Nanobody design against a DUF7674 domain

The target is a DUF7674 domain-containing protein from Cytophagales, and the sequence used here may be a single domain of it. The binder is a nanobody (VHH) of 114 residues. Both chains are numbered sequentially as shown, without an antibody numbering scheme.

Target sequence: MDSKILKTLKEWLPDLIATDSTKSEYEHLKHLAEYCRYPFVKEDQAKAEQIFKIISLLYASGTLHDRNAIENEFLSVLAMDEAPSSLKMHLKAFPEKLKAAYLKTILEN

Starting nanobody: QVQLVESGGGLVQVGGSLRLSCVVSGSSIKGSIIGWYRQAPGKRREMVADILGPGLADYAGSVKGRFTISRDNAKKTSYLQMNNVKPEDTGVYYCRLLNGNDYWGQGTQVTVSS

Folding the sequences together gives this model.
Amino acid sequence: MDSKILKTLKEWLPDLIATDSTKSEYEHLKHLAEYCRYPFVKEDQAKAEQIFKIISLLYASGTLHDRNAIENEFLSVLAMDEAPSSLKMHLKAFPEKLKAAYLKTILEN
Amino acid sequence: QVQLVESGGGLVQVGGSLRLSCVVSGSSIKGSIIGWYRQAPGKRREMVADILGPGLADYAGSVKGRFTISRDNAKKTSYLQMNNVKPEDTGVYYCRLLNGNDYWGQGTQVTVSS
């Protein structure tokens, strides 16, 4: 059974996440984060912003479980081993609600 | 060619209501984020609201509880219902379509007067 996160990702990012995918929400969050790492975030800023806004909407409307999944599987993976310039590009593309969570993630790692 | 056309702007009294519309042509809006932004004189353009779907909308703190964003995918239209308007709501309101590409409308003027 698909979680709220997985249902939303399948419906609104069908070019990146197949509607018949059997992978978990955690696997998909991780893969989206890997997709949005440098250099993609520079090469396709509009697409990166689209993905970040979808994640931000899920984060803002989510349960504690949803917020933890996004923090652990998306934000942490996105930040991993990124140069300061790449982190700045992510922050520039992020909606405000997601920026605070990302900064916390960067500082705690 | 994708085009976004805003309408419904105008003069509205403080505490009044106004409904803005954004019609998209040249593309489906399914799978897209639709946003409303505004720019007041001398200020930078700011996000007002974003919508993906039912229960998946976000608002600037200054408009939360007063404005409601909605969308009708069949009509390729987004609406911004502005209630209990304040003088600080005065500005040009822009529709944005974000679908992997970034499209903007020309804007519609909203003026709140006492």
């Amino acid at each position: 059974m698909d979680s709220k996160i997985l249902k939303t990702l399948k419906e609104w990012l069908p070019d990146l996440i197949a509607t018949d995918s059997t992978k978990s929400e955690y696997e998909h969050l991780k893969h989206l984060a890997e997709y949005c790492r440098y250099p993609f975030v520079k090469e396709d800023q509009a697409k990166a912003e689209q993905i970040f806004k979808i994640i931000s909407l899920l984060y803002a409307s989510g349960t504690l479980h949803d917020r933890n999944a996004i923090e652990n599987e998306f934000l942490s993976v996105l930040a991993m081993d990124e140069a300061p310039s790449s982190l700045k590009m992510h922050l520039k593309a992020f909606p405000e609600k997601l920026k605070a969570a990302y900064l916390k993630t960067i500082l705690e790692n | 060619q994708v085009q976004l056309v805003e309408s419904g702007g105008g003069l509205v009294q403080v505490g009044g209501s106004l409904r803005l519309s954004c019609v998209v042509s040249g593309s489906s809006i399914k799978g897209s984020i639709i946003g409303w932004y505004r720019q007041a004189p001398g200020k930078r353009r700011e996000m007002v609201a974003d919508i993906l779907g039912p229960g998946l909308a976000d608002y600037a703190g200054s408009v939360k509880g007063r404005f409601t964003i909605s969308r009708d995918n069949a009509k390729k239209t987004s609406y911004l219902q502005m209630n209990n308007v304040k003088p600080e709501d005065t500005g040009v309101y822009y529709c944005r379509l974000l679908n992997g590409n970034d499209y903007w409308g020309q804007g519609t003027q909203v003026t709140v007067s006492s």

The site is mostly helical. It includes the target's Thr8, Glu11 and Trp12, a stretch from Ala46 to Ser61 that mixes charged, polar and hydrophobic side chains, and the loop residues Pro14 and Asp44. Nothing here is measured experimentally: all structures and binding effects are computational predictions.

1. With G53Y and D58S, the nanobody is predicted to bind the target far less readily. Both positions lie in CDR2. The binder's Gly53 only grazes the target's Trp12, while its Asp58 forms a salt bridge with the target's Lys97. The variant cannot be placed reliably on the target, so there are no new contacts to read. Tyrosine may be too bulky for a glycine position, and serine lacks the charge for a salt bridge, but their effects cannot be separated. The starting design is retained.

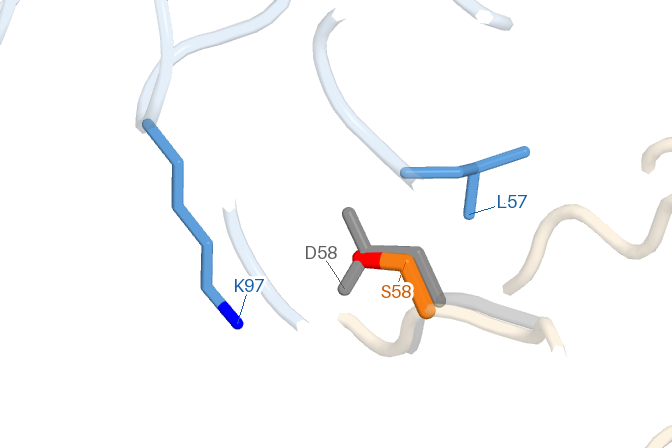
D58S is shown with the target's Leu57 and Lys97, with the old side chain in gray, the new one in orange and target residues in blue. Each close-up shows one of several predicted models, with close polar atoms joined by dashes; only those that persist from model to model count as bonds in the text.

2. Owing to I33F and A57R, the modelled complex weakens greatly. In CDR1, Ile33 rests against the target's Gln50 and Lys53, and in CDR2, Ala57 lightly brushes the target's Leu57. The variant has no dependable bound structure. An aromatic ring could crowd the space that isoleucine fills, and a long, charged arginine could be a poor neighbour for leucine. Either might be responsible, and neither is kept.

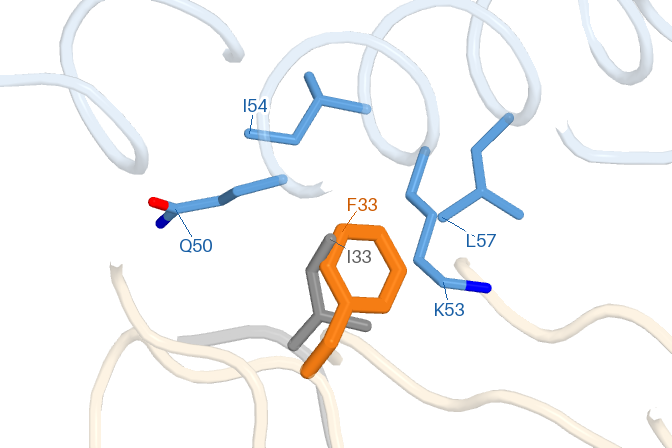
I33F is shown with the target's Gln50, Lys53, Ile54 and Leu57.

3. For G31T, the prediction is improved binding relative to the starting design. Gly31 in CDR1 has only glancing contact with the target's Trp12 and Gln50, whereas Thr31 makes a backbone hydrogen bond to that glutamine. Because the bond comes from the main chain, threonine may help indirectly, its branched side chain restricting a loop that glycine leaves flexible. This variant becomes the best design so far.

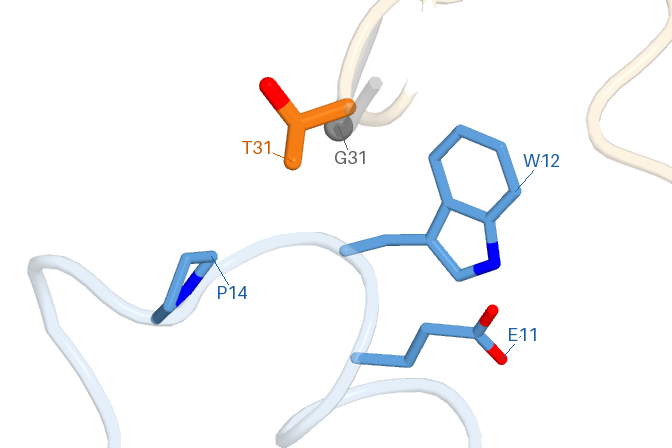
G31T is shown with the target's Glu11, Trp12 and Pro14.

4. Under N99K and D102F, both in CDR3, the interface is expected to become weaker. Asn99 skims the target's Gln50, and Lys99 finds no lasting partner. The other change looks attractive locally: Asp102 sits near the like-charged Glu49 of the target, whereas Phe102 lies against the target's Gln45, Ala46 and Glu49. The binder's Thr31 also gains contact with the target's Trp12. However, the binder's Leu98 loses its packing against the target's Lys53, and its Gly100 loses a backbone hydrogen bond to the target's Gln50. These losses plausibly outweigh the gains, and the pair is dropped.

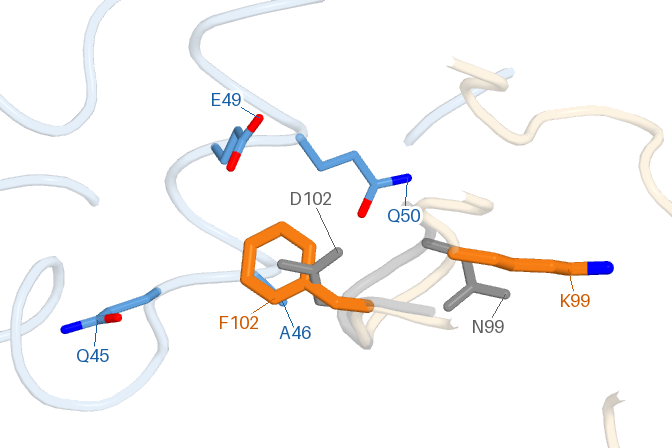
D102F and N99K are shown with the target's Gln45, Ala46, Glu49 and Gln50.

5. With I33V and G55P, the nanobody is predicted to bind more readily. Ile33 in CDR1 contacts the target's Gln50 and Lys53; the shorter Val33 keeps the lysine and exchanges the glutamine for the target's Ile54, a good hydrophobic match. In CDR2, Gly55 just reaches the target's Ser61, while Pro55 has no persistent target contact. Closer nonpolar packing, a stiffer loop or both could explain the gain. Both substitutions join G31T in the best design so far.

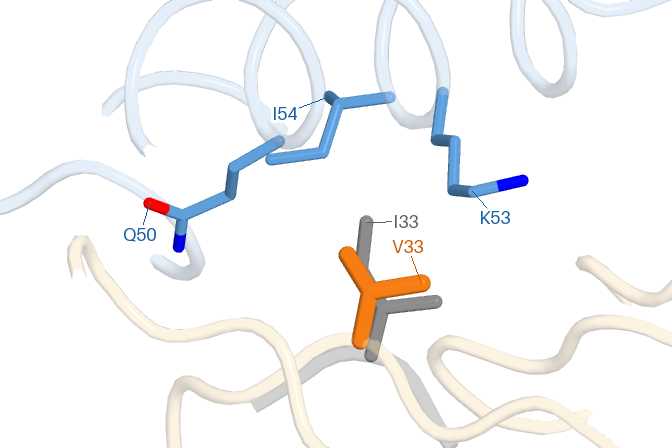
I33V is shown with the target's Gln50, Lys53 and Ile54.

6. Owing to L56E and N99L, the computed complex weakens sharply. Leu56 in CDR2 lightly touches the target's Thr8, Leu57 and Ser61, and Glu56 makes similarly faint contact with the target's Lys4 and Leu57. In CDR3, Leu99 skims the target's Gln50 just as asparagine does. Placing a charge beside a target leucine may be costly, but such small contact changes do not account for so large a drop. Neither substitution is carried forward.

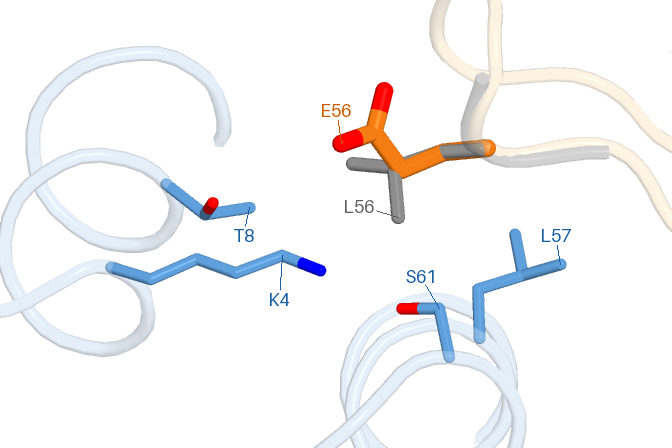
L56E is shown with the target's Lys4, Thr8, Leu57 and Ser61.

7. For K30S, predicted binding is essentially unchanged relative to the best design so far. Lysine and serine at this CDR1 position both make only marginal contact with the target's Trp12, so the long, positive side chain appears dispensable. The neighbouring Thr31 loses its backbone hydrogen bond to the target's Gln50 without evident cost, a warning against resting too much on that bond. With nothing gained, the binder keeps Lys30.

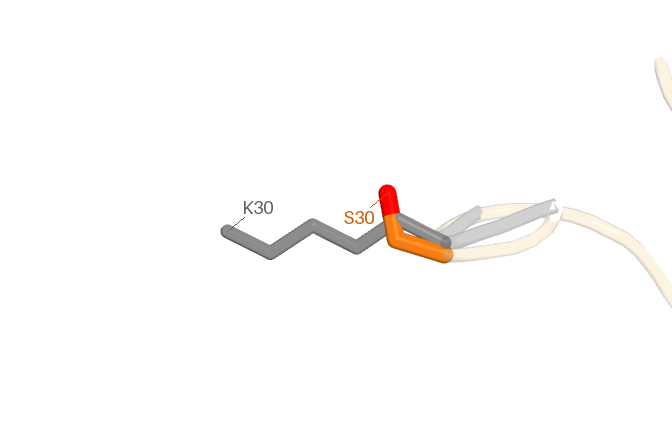
K30S is shown, with no target residue close enough to be drawn.

8. Under T31I and G53P, the interface is expected to become much weaker. In the best design so far, Thr31 nestles against the target's Pro14 as well as bonding through its backbone to the target's Gln50, and the binder's Gly53 grazes the target's Trp12. No reliable complex emerges for the variant. Isoleucine is larger than threonine and lacks its hydroxyl, while proline forbids many backbone shapes open to glycine. As in variant 1, replacing Gly53 accompanies a large loss, but it has a companion substitution each time, so the need for glycine remains an inference. Both changes are discarded.

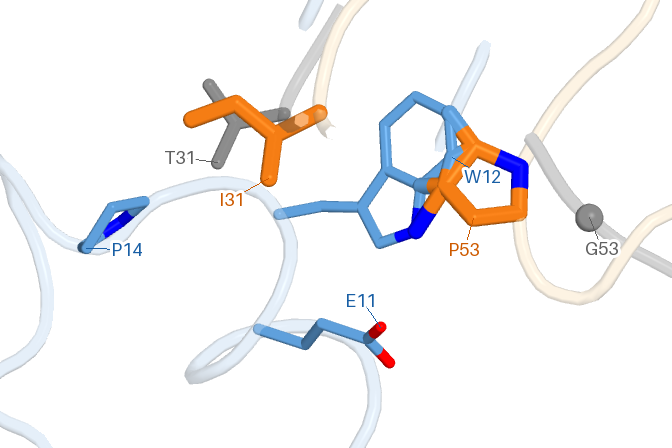
T31I and G53P are shown with the target's Glu11, Trp12 and Pro14.

9. With S28D, the nanobody is predicted to bind about as before. Neither serine nor aspartate at this CDR1 position makes sustained contact with the target. The added negative charge probably faces solvent, where it has little to attract or repel. Ser28 stays.

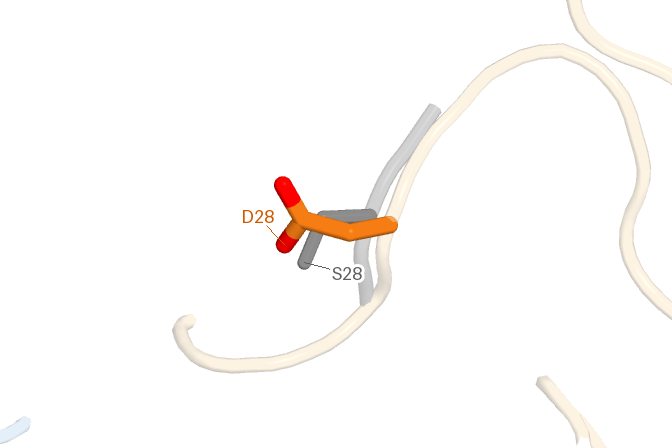
S28D is shown, with no target residue near enough to appear.

10. Following P55D and G100S, the modelled complex holds about as well as before. Position 55 in CDR2 stays clear of the target with either side chain. In CDR3, the backbone hydrogen bond from Gly100 to the target's Gln50 gives way to light contacts between Ser100 and the target's Asp44, Ala46, Lys47 and Gln50. The binder's Val33 also loses its contact with the target's Ile54. Unless the two substitutions offset each other, neither Pro55 nor Gly100 is essential. The best design so far is unchanged.

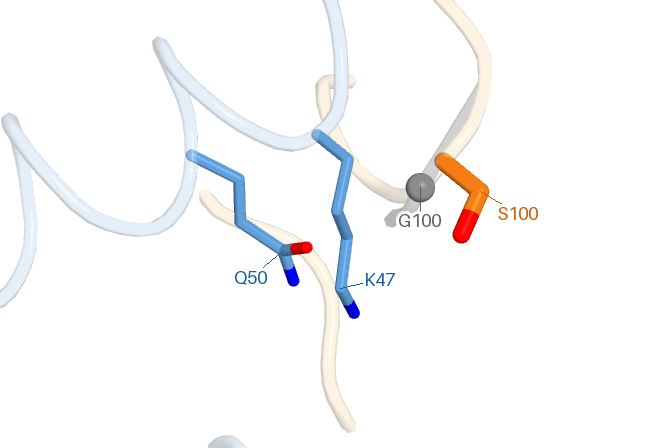
G100S is shown with the target's Lys47 and Gln50.

11. For S32D and G100A, the prediction is weakened binding relative to the best design so far. Position 32 in CDR1 brushes the target's Trp12 both before and after. Ala100 in CDR3 gives up the backbone hydrogen bond to the target's Gln50 and lightly touches the same target residues as serine in variant 10. Since that variant tolerates the lost bond, the cost here may come from placing aspartate near tryptophan, or from alanine lacking serine's hydroxyl in polar surroundings. The pair is not kept.

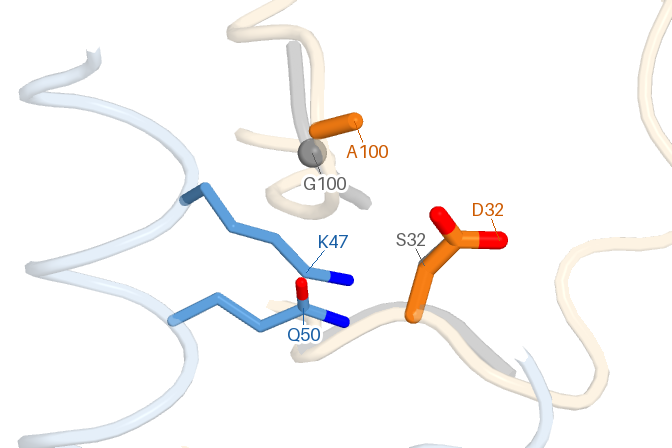
G100A and S32D are shown with the target's Lys47 and Gln50.

12. Under T31G, which restores the original CDR1 residue, the interface is expected to become far weaker. Gly31 still makes the backbone hydrogen bond to the target's Gln50, but the packing against the target's Pro14 disappears, as does the contact between the binder's Val33 and the target's Ile54. Variants 3 and 12 isolate this position in opposite directions, and both favor threonine. Its value therefore seems to lie in side-chain packing and loop shape more than in the hydrogen bond. Thr31 is retained.

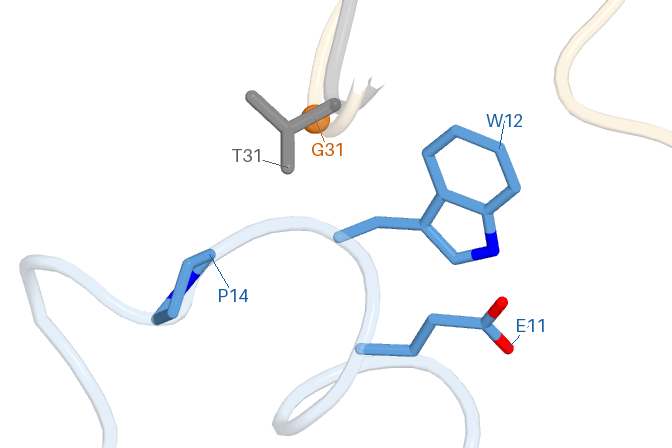
T31G is shown with the target's Glu11, Trp12 and Pro14.

13. With N99F and G100Q, the nanobody is predicted to bind much less readily. These adjacent CDR3 residues both meet the target's Gln50, Asn99 faintly and Gly100 through its backbone. The variant yields no trustworthy bound arrangement. Enlarging both side chains may crowd the loop where it approaches the helix, though the blame cannot be divided. Neither is adopted.

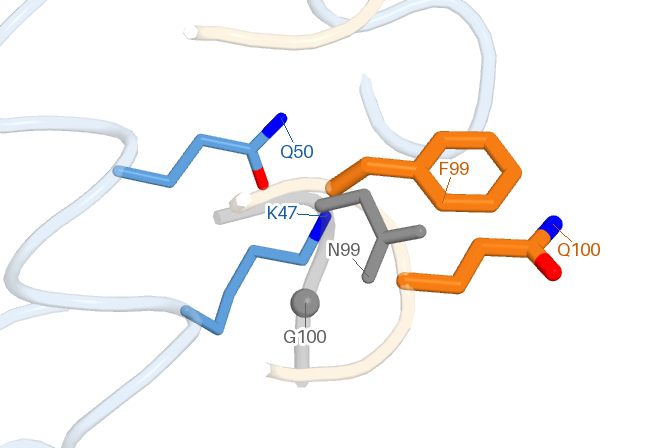
G100Q and N99F are shown with the target's Lys47 and Gln50.

14. Owing to R96L and L98V, the computed complex weakens severely. In CDR3, Arg96 forms a salt bridge with the target's Glu49, despite lying near the like-charged Lys53 of the target. Leu98 spreads across the target's Ala46, Glu49, Gln50 and Lys53. The variant's position on the target is uncertain. Leucine at 96 removes possible repulsion but sacrifices the salt bridge, and valine at 98 may be too short to cover the same surface. Both original residues stay.

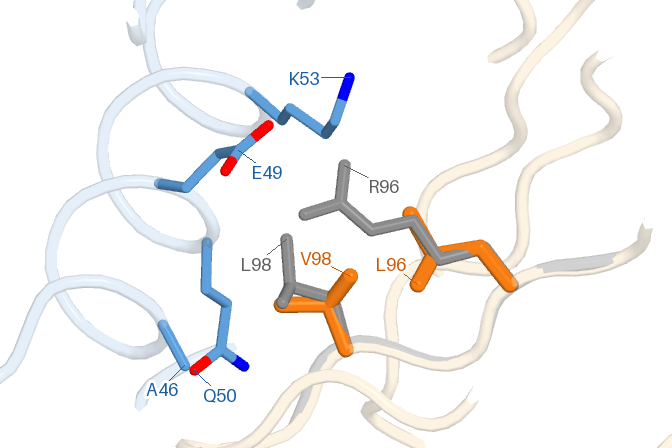
L98V and R96L are shown with the target's Ala46, Glu49, Gln50 and Lys53, with the variant laid onto the earlier design's pose.

15. For L56E alone, predicted binding is weakened relative to the best design so far. Leu56 in CDR2 grazes the target's Thr8, Leu57 and Ser61; glutamate exchanges the threonine for the target's Lys4 without forming a salt bridge. The binder's Thr31 also loses its backbone hydrogen bond to the target's Gln50. An unpaired charge probably suits this spot less well than leucine. The loss is smaller than in variant 6, suggesting that N99L adds to the damage there. Leu56 is kept.

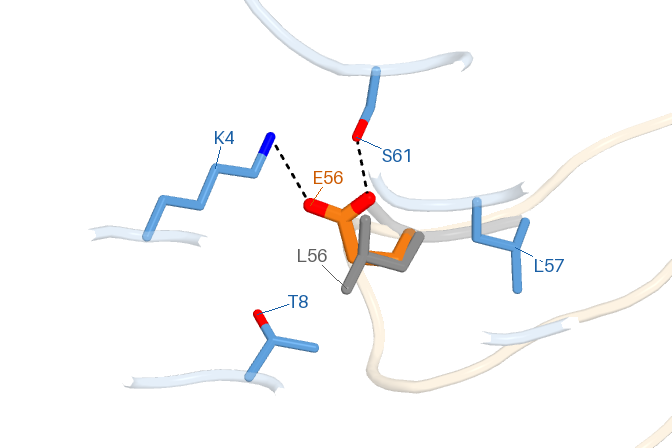
L56E is shown with the target's Lys4, Thr8, Leu57 and Ser61.

16. Under D50S and L56R, both in CDR2, the interface is expected to become much weaker. The binder's Asp50 lies against the target's Lys53 and forms a salt bridge with it, while Leu56 has its light contacts with the target's Thr8, Leu57 and Ser61. No credible binding geometry is found for the variant. Serine leaves the lysine without its negative partner, and arginine again puts a charge at position 56. Either or both could explain the loss, and the pair is set aside.

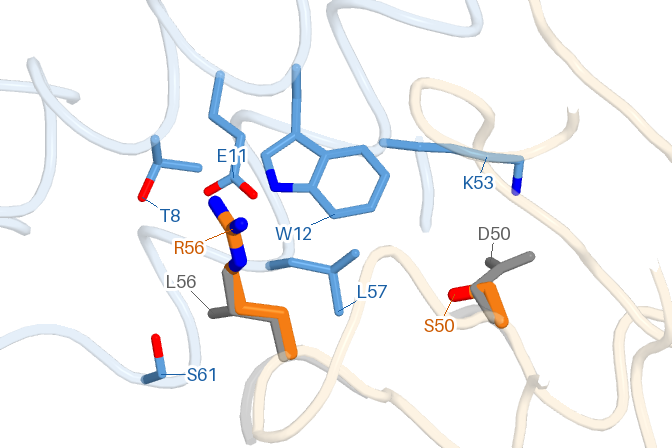
L56R and D50S are shown with the target's Thr8, Glu11, Trp12, Lys53, Leu57 and Ser61, with the variant laid onto the earlier design's pose.

The best design overall is variant 5, carrying G31T, I33V and G55P. It is predicted to bind far better than the start, although its modelled interface is only moderately confident.

Final nanobody: QVQLVESGGGLVQVGGSLRLSCVVSGSSIKTSVIGWYRQAPGKRREMVADILGPPLADYAGSVKGRFTISRDNAKKTSYLQMNNVKPEDTGVYYCRLLNGNDYWGQGTQVTVSS

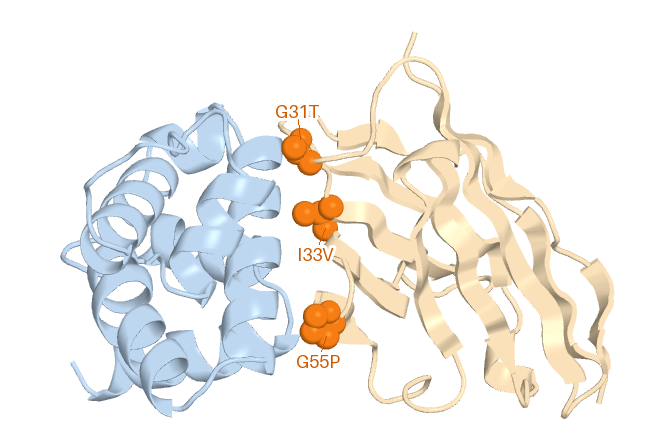
The whole final complex is shown with the target in pale blue, the binder in pale orange and the side chains that differ from the start as orange spheres.

The predictions favor a binder that combines compact packing with complementary charges. The clearest preference is for threonine over glycine at binder position 31, against the target's Pro14. A small branched side chain, Val33, fits the target's Lys53 and Ile54, although its benefit is never separated from that of Pro55. The binder's Leu52 covers the target's Trp12, Ile54 and Leu57, and framework Arg71 also lies against that tryptophan; neither is varied here.

Along the rest of the site, the modelled interface pairs the target's Lys53 with the binder's acidic Asp50 and hydrogen-bonding Tyr37, and the target's Glu49 with the binder's basic Arg96. The binder's Leu98 supplies broad packing over the same helix. The predictions also favor keeping binder position 56 hydrophobic and position 100 small, while positions 28, 30 and 55 appear tolerant of the substitutions tried.

The clearest things to avoid are glycine at binder position 31 and glutamate at 56. Evidence from paired substitutions also argues, less directly, against replacing the binder's Gly53 or Asn99, adding bulk at 33 or 100, shortening Leu98, and removing the charges that meet the target's Glu49 and Lys53.